The binder covers a mostly helical patch on an acyl carrier protein from Micromonospora. Methionine, valine, leucine and phenylalanine side chains make much of this surface hydrophobic, while serines, a threonine and several acidic residues supply its polar parts.

Target sequence: MTDNTRWPPGFEALLRRYLTIDEGAELTPEMALAEHGLDSMATVSLLLDLESEYAVTIPDDRLMDFVTTDVGGLWKMLADAGATPSVARDGGGMSR

Starting minibinder, 83 residues: SNLVEKFERISKEFYELSEKNEEKFENGSPETYEAYELLEEFFNQWQEAYYYYRYYGKGDEKKLEKVAAFMEEMLKDLKRLLN

Predicted complex (target, then binder):
């Protein structure tokens, strides 16, 4: 099984709380947010949760992209704002 | 900053655009029609949530302000498409 995801597991878990996806089905980068049960207010809630999770702020001039994007585009948008694939991992592996 | 002022301003802009451009939404590009429908969906849900917050003190002010930011961008986009 090829792992095509560039996003951390926490991102996927958070998205599955908002999107209507069959349990066991693969979350793919091409899935459009609007086509998987996400209404307008839920879209805003998702954004706020993601900004909090990754400690980033999506600039106002990217909000239209957020509304119309797919899963892959969403992760890219967060990464462009400073999110990293390893943020969901606690920095508990600190070494001296 | 003042959610009441934002609500009144955005509502006025939305209704003025809707009223002035009815024929363009029917006769314009699919892109223009879709942009208007998206803004309308956001506005209707936002208006409902705003009144619930305003009159019952329930809801999330931060969320209402974020929705307002979305709608300001949607208004800009729609105005661009209508030109």
């Amino acid at each position: 099984m090829t792992d095509n995801t560039r996003w951390p597991p926490g991102f996927e878990a958070l998205l599955r709380r908002y999107l209507t996806i069959d349990e066991g089905a693969e979350l793919t980068p091409e899935m459009a947010l609007a086509e998987h049960g996400l209404d307008s207010m839920a879209t805003v809630s998702l954004l706020l949760d993601l900004e909090s999770e990754y400690a980033v702020t999506i600039p106002d001039d990217r909000l239209m992209d957020f509304v119309t994007t797919d899963v892959g585009g969403l992760w890219k948008m967060l990464a462009d704002a400073g999110a990293t694939p390893s943020v969901a991992r606690d920095g508990g592996g600190m070494s001296r | 900053s003042n959610l009441v002022e934002k609500f009144e301003r955005i509502s006025k802009e939305f209704y003025e655009l809707s009223e002035k451009n009815e024929e363009k939404f029917e006769n314009g590009s699919p892109e223009t029609y879709e942009a208007y429908e998206l803004l309308e969906e956001f506005f209707n849900q936002w208006q409902e949530a705003y009144y619930y917050y305003r009159y019952y003190g329930k809801g999330d002010e931060k969320k209402l302000e974020k929705v307002a930011a979305f709608m300001e961008e949607m208004l800009k986009d729609l105005k661009r498409l209508l030109n």

Every structure here is modelled, and each effect on binding comes from a calculated interface score rather than an experiment. The binder meets the target with its second and third helices. Residues belong to the binder unless marked as the target's.

What happens with p.Glu41Asp/p.Glu73Asp, which shortens an acidic side chain on each of those helices?

Prediction: The mutant scores far below the starting design. Asp41 gains a hydrogen bond to target Ser40, which Glu41 only grazed. However, Glu73 packed against target Asp60, and Asp73 puts its negative charge near that residue, so repulsion may contribute.

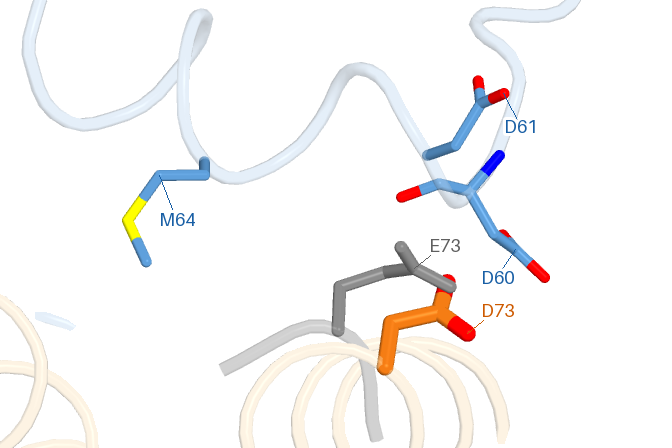
Position 73 in p.Glu73Asp near target Asp60, Asp61 and Met64, with the old side chain gray, the new one orange and target residues blue. These views use one predicted model apiece and draw its polar contacts as dashes; the text follows the consensus of the predictions, so the two can differ.

What about p.Glu41Asp/p.Glu73Asn, with a neutral amide at 73?

Prediction: This also scores far below the start. Asn73 rests against target Asp60 and Asp41 again bonds to target Ser40, but Phe70 loses target Phe66 and Lys66 loses target Leu47. Repulsion at 73 cannot explain both results; either shortened side chain could be responsible.

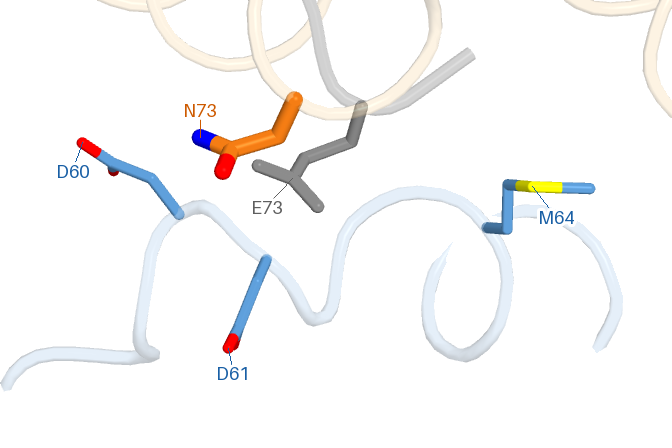
Position 73 in p.Glu73Asn, with target Asp60, Asp61 and Met64.

How does p.Phe7Tyr/p.Gln45Gly, in helices 1 and 2, fare?

Prediction: It scores above the start and becomes the best design so far. Position 7 stays off the interface. Gly45 gives up glutamine's packing and hydrogen bond with target Met41, yet Phe42 reaches target Thr43, Lys62 reaches target Leu48, and Glu41 now hydrogen-bonds with target Ser40. Removing a side chain may let helix 2 settle better, though neither replacement is tested alone.

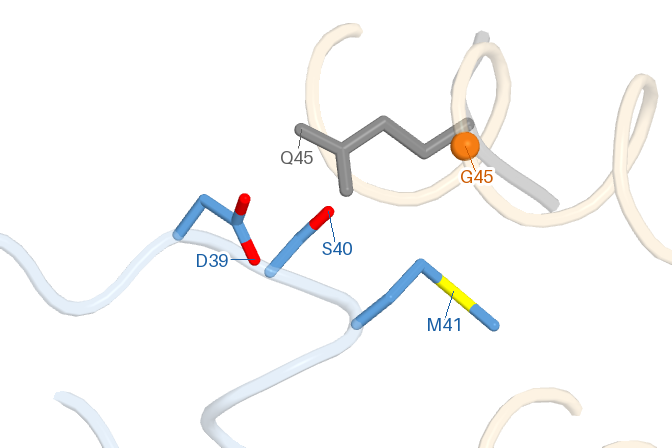
Position 45 in p.Gln45Gly, with target Asp39, Ser40 and Met41.

With those two carried forward, what does p.Glu41Phe/p.Lys58Glu do?

Prediction: The score falls below the best design so far. Phe41 leans on target Asp39 and abandons the hydrogen bonds to target Ser40, a plausible cost of putting a nonpolar ring at a polar site. Position 58, in a loop, has no lasting target contact with either charge.

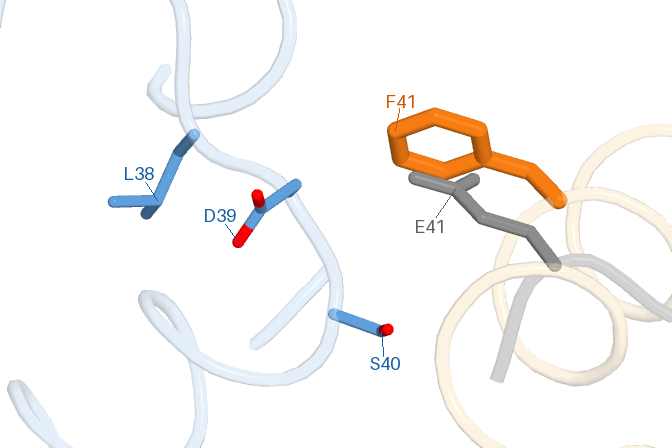
Position 41 in p.Glu41Phe, with target Leu38, Asp39 and Ser40.

How do two polar replacements in helix 2, p.Leu38His/p.Glu41Gln, compare?

Prediction: They score below the best design so far. His38 loses leucine's hydrophobic contact with target Val67, and Gln41, although close to glutamate in shape, only brushes target Ser40. Either loss could matter.

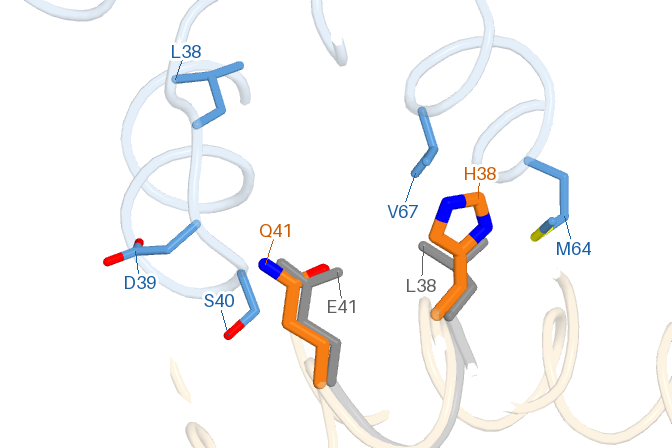
The p.Leu38His/p.Glu41Gln sites, with target Leu38, Asp39, Ser40, Met64 and Val67.

What follows from p.Leu38Tyr/p.Phe42Met in the same helix?

Prediction: The mutant scores about level with the best design so far and is not kept. Tyr38 lets go of target Val67, and Met42 trades phenylalanine's contacts with target Ser40 and Thr43 for target Met64. Trp46 moves onto target Ser40, Thr43 and Val44, perhaps compensating.

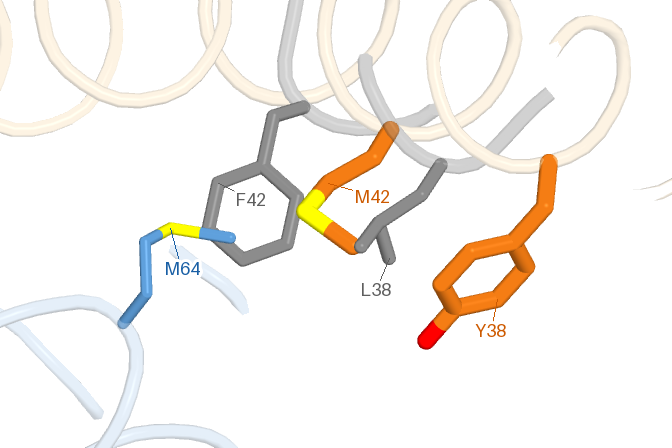
The p.Leu38Tyr/p.Phe42Met sites near target Met64, with the old binder overlaid on the new pose.

What if two helix 2 side chains shrink, in p.Leu39Ala/p.Trp46Tyr?

Prediction: Scoring above the best design so far, this mutant takes its place. Position 39 makes no stable target contact, and Tyr46 skims target Met41 as tryptophan did. Glu73 gains target Met64, while Lys62 leaves target Leu48. These contacts do not clearly explain the gain.

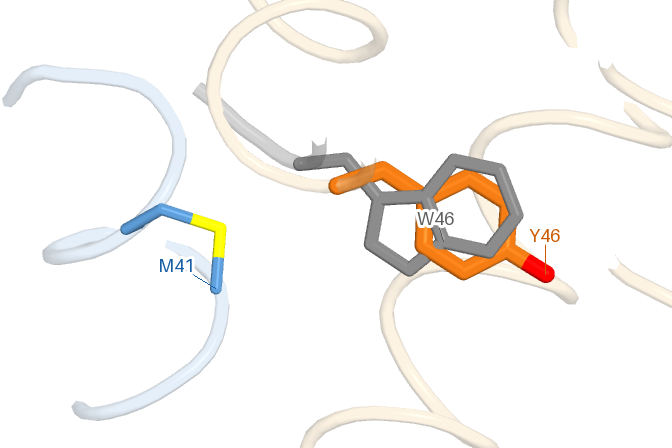
Position 46 in p.Trp46Tyr, with target Met41.

On that new background, what does p.Val67Leu/p.Phe70Thr do in helix 3?

Prediction: It scores far below the best design so far. Phe70 lay among target Val44, Leu47, Leu63, Phe66 and Val67, whereas small, polar Thr70 hardly reaches that hydrophobic hollow. Leu67 keeps target Val44 but loses target Met41. Leaving nonpolar surface uncovered is the likely cost.

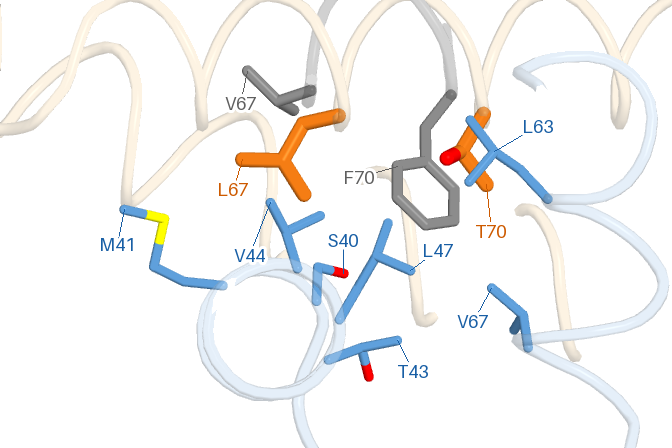
The p.Val67Leu/p.Phe70Thr sites, with target Ser40, Met41, Thr43, Val44, Leu47, Leu63 and Val67.

How about two hydrophobic replacements in that helix, p.Lys66Met/p.Phe70Val?

Prediction: The pair scores below the best design so far. Met66 preserves lysine's packing against target Val44, Leu47 and Leu48 but cannot form its salt bridge with target Glu51. Of the ring's partners, Val70 retains only target Leu63, suggesting that hydrophobicity needs enough reach here.

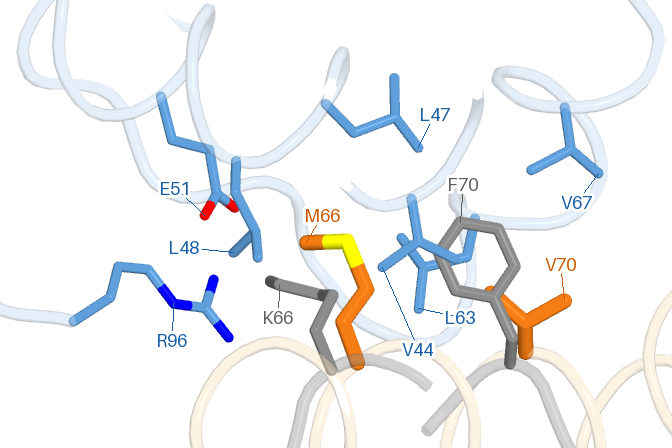
The p.Lys66Met/p.Phe70Val sites, with target Val44, Leu47, Leu48, Glu51, Leu63, Val67 and Arg96.

What does p.Glu41Arg/p.Lys62Leu bring, reversing one charge and removing another?

Prediction: Its score lands far below the best design so far. The binder adopts a different pose, in which Arg41 leaves target Ser40 for salt bridges with target Glu51 and Asp60. Leu62, in helix 3, loses lysine's faint touch on target Leu48. The new charge pairs apparently do not make up for the original arrangement.

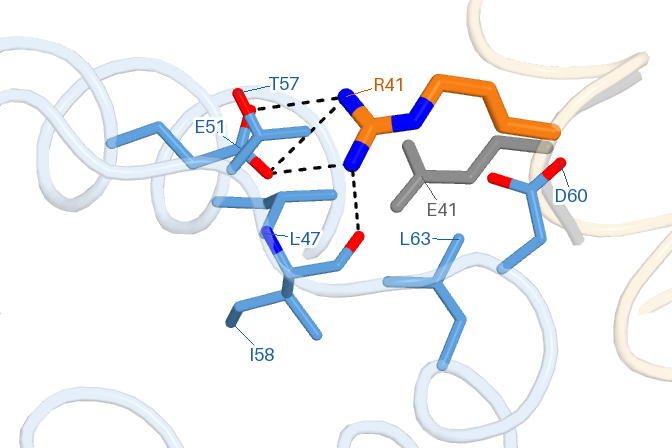
Position 41 in p.Glu41Arg, with target Leu47, Glu51, Thr57, Ile58, Asp60 and Leu63 and the old binder overlaid on the new pose.

What is the effect of p.Ser11Lys/p.Asn83Gln, in helix 1 and at the chain's end?

Prediction: The score is essentially unchanged, and neither replacement is kept. Both positions lack sustained target contact before and after, which fits that result.

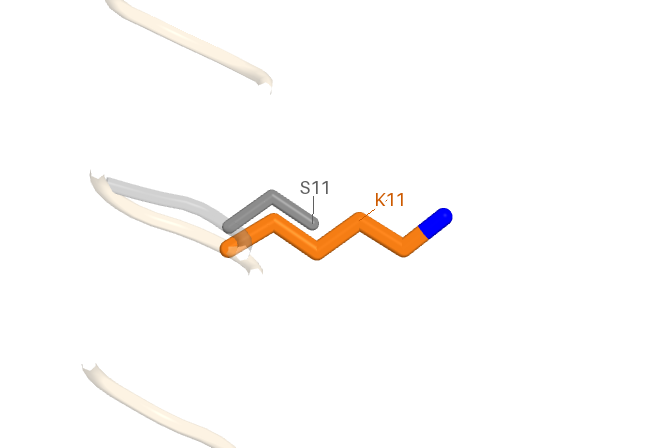
Position 11 in p.Ser11Lys, with no target residue near enough to draw.

How does p.Phe42Leu/p.Asp77Tyr, spanning helices 2 and 3, perform?

Prediction: It scores far below the best design so far. Leu42 holds target Ser40 but drops target Thr43, and neighboring Glu41 exchanges its backbone-mediated bonds with target Ser40 for a different hydrogen bond. Tyr77, like aspartate, only grazes target Met64. A disturbed fit around the serine may contribute.

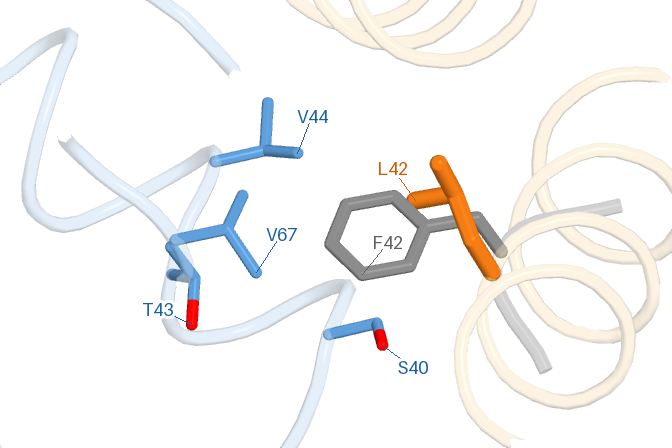
Position 42 in p.Phe42Leu, with target Ser40, Thr43, Val44 and Val67.

What happens when p.Lys63Ser/p.Glu73Asp shortens two helix 3 side chains?

Prediction: The result is a score far below the best design so far. Lys63 lay against target Met41 and Leu48 and hydrogen-bonded to target Ser45; Ser63 does neither. Asp73 retains only glancing contact with target Asp60 and Met64, where glutamate packed. Both seem too short for their partners.

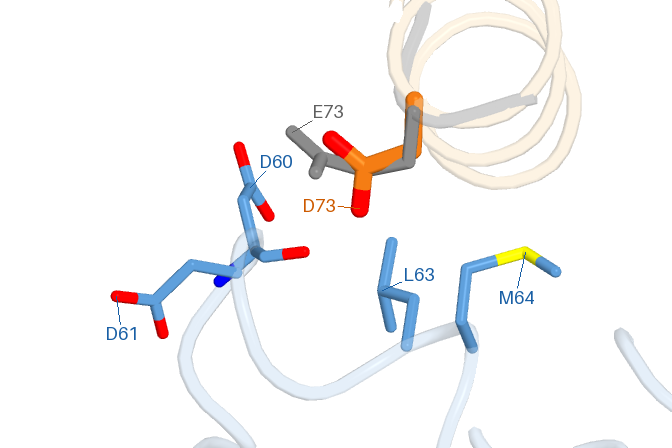
Position 73 in p.Glu73Asp, with target Asp60, Asp61, Leu63 and Met64.

And a pair of histidines, p.Phe42His/p.Glu73His?

Prediction: This mutant scores far below the best design so far. His73 hydrogen-bonds to the backbone of target Asp60 and packs against target Asp61 and Met64. His42, however, leaves target Ser40 and Thr43 for target Met64, while Glu41 loses its hydrogen bonds and Leu38 loses target Val67. The rearrangement of helix 2 may outweigh the new bond.

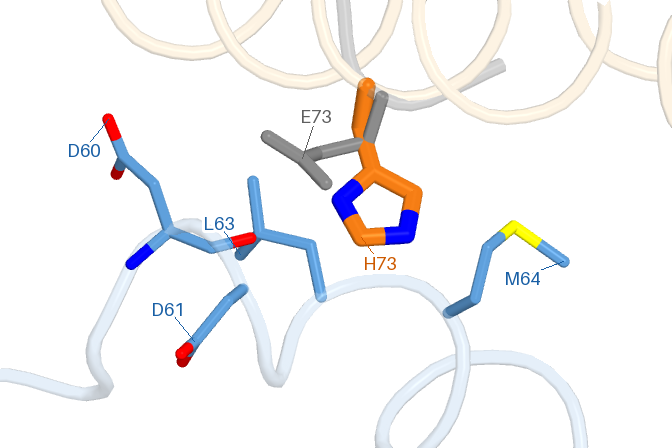
Position 73 in p.Glu73His, with target Asp60, Asp61, Leu63 and Met64.

What does added hydrophobic bulk do in p.Glu41Phe/p.Ala69Val?

Prediction: It scores below the best design so far. Val69, in helix 3, packs against target Asp60 and Leu63, which alanine scarcely reached, and Phe41 covers target Asp39 and Ser40. As before, the hydrogen bonds at 41 vanish, and extra packing does not appear to replace them.

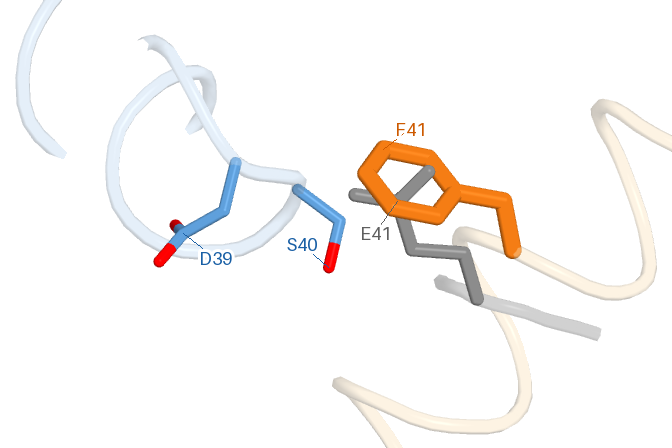
Position 41 in p.Glu41Phe, with target Asp39 and Ser40.

How do the adjacent replacements p.Glu41Asp/p.Phe42Ile fare?

Prediction: Together they score far below the best design so far. Asp41 still bonds to the backbone of target Ser40, but its own backbone bond is gone, and Ile42 misses target Thr43. These modest contact changes do not fully explain so large a drop.

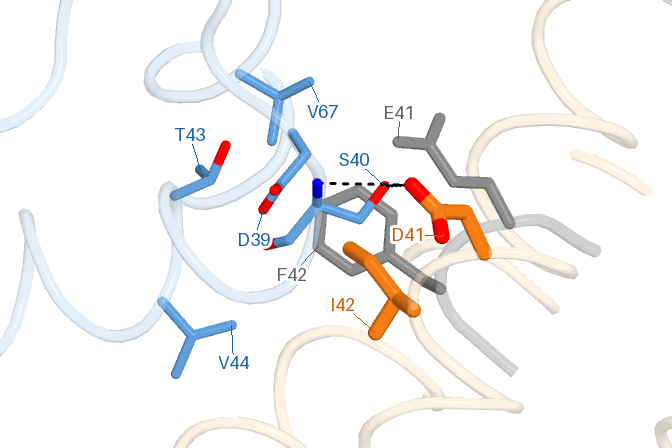
The p.Glu41Asp/p.Phe42Ile sites, with target Asp39, Ser40, Thr43, Val44 and Val67.

What comes of p.Phe42His/p.Asp77Glu?

Prediction: The mutant scores below the best design so far. Glu77 stays marginal to target Met64. His42 moves from target Ser40 and Thr43 to target Val67, which Leu38 loses, and Glu41 again gives up its hydrogen bonds. The repeat suggests that this polar ring unsettles helix 2.

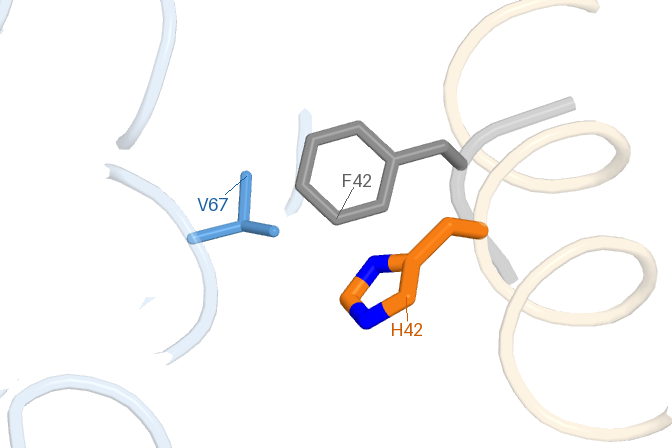
Position 42 in p.Phe42His near target Val67, with the old binder overlaid on the new pose.

What about p.Gly45Ile/p.Ala69Ser, which enlarges two small residues?

Prediction: It comes in below the best design so far. Ile45 packs against target Ser40 and Met41, which glycine only skirted, but Glu41 loses its hydrogen bonds and Lys63 loses target Met41. Ser69 touches the target as lightly as alanine. Bulk at 45 may keep its neighbors from their partners, as glutamine perhaps did.

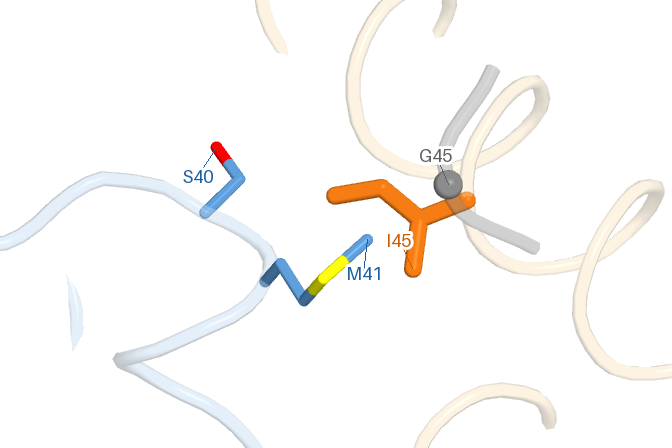
Position 45 in p.Gly45Ile, with target Ser40 and Met41.

How do larger aromatics fare in helix 3, with p.Val67Tyr/p.Phe70Trp?

Prediction: They score far below the best design so far. Trp70 keeps phenylalanine's partners, adds target Thr43 and hydrogen-bonds to the backbone of target Leu63. Yet Tyr67 touches only target Val44, and both it and Lys63 lose target Met41. Crowding is plausible, but the cost cannot be assigned to either ring.

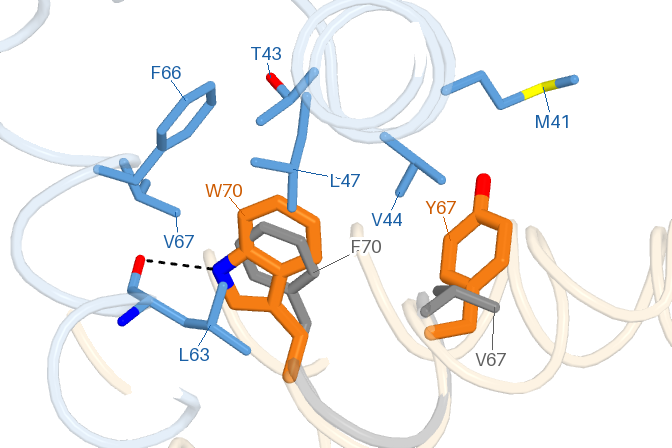
The p.Val67Tyr/p.Phe70Trp sites, with target Met41, Thr43, Val44, Leu47, Leu63, Phe66 and Val67.

The best design overall carries p.Phe7Tyr/p.Leu39Ala/p.Gln45Gly/p.Trp46Tyr. It scores far above the start, and its interface is predicted with confidence.

Final sequence: SNLVEKYERISKEFYELSEKNEEKFENGSPETYEAYELAEEFFNGYQEAYYYYRYYGKGDEKKLEKVAAFMEEMLKDLKRLLN

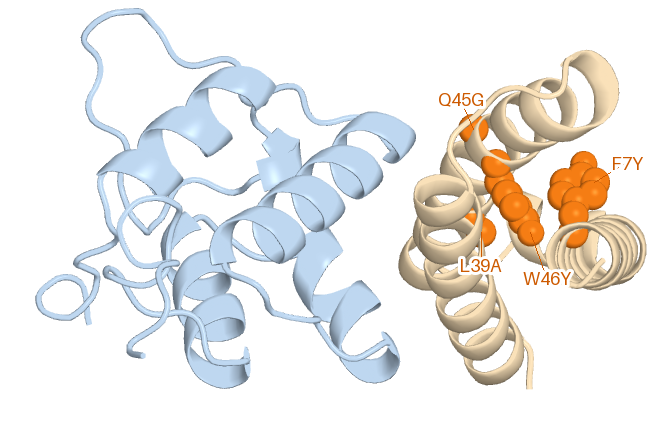
The whole final complex, with the target pale blue, the binder pale orange and side chains that differ from the start as orange spheres.

For this target, the predictions favor a helix 3 that covers the hydrophobic patch, with phenylalanine at 70 in the hollow around target Leu47, Leu63 and Phe66, and compact valine at 67 against target Met41 and Val44. Met74 covers target Met64, though it is never varied. Long side chains suit the rim: Lys63 and Lys66 pack against nonpolar surface while reaching target Ser45 and Glu51 respectively, and Glu73 lies along target Asp60 and Met64.

On helix 2, the predictions favor glutamate at 41, bonded to target Ser40, with glycine at 45 leaving room nearby. Phenylalanine at 42 suits target Ser40 and Thr43, although methionine there holds level when paired with Tyr38. Because all replacements come in pairs, these preferences remain inferences. The computed results argue against shortening the rim residues, shrinking position 70, enlarging 67 and 70 together, or adding contacts at the expense of the hydrogen bonds to target Ser40.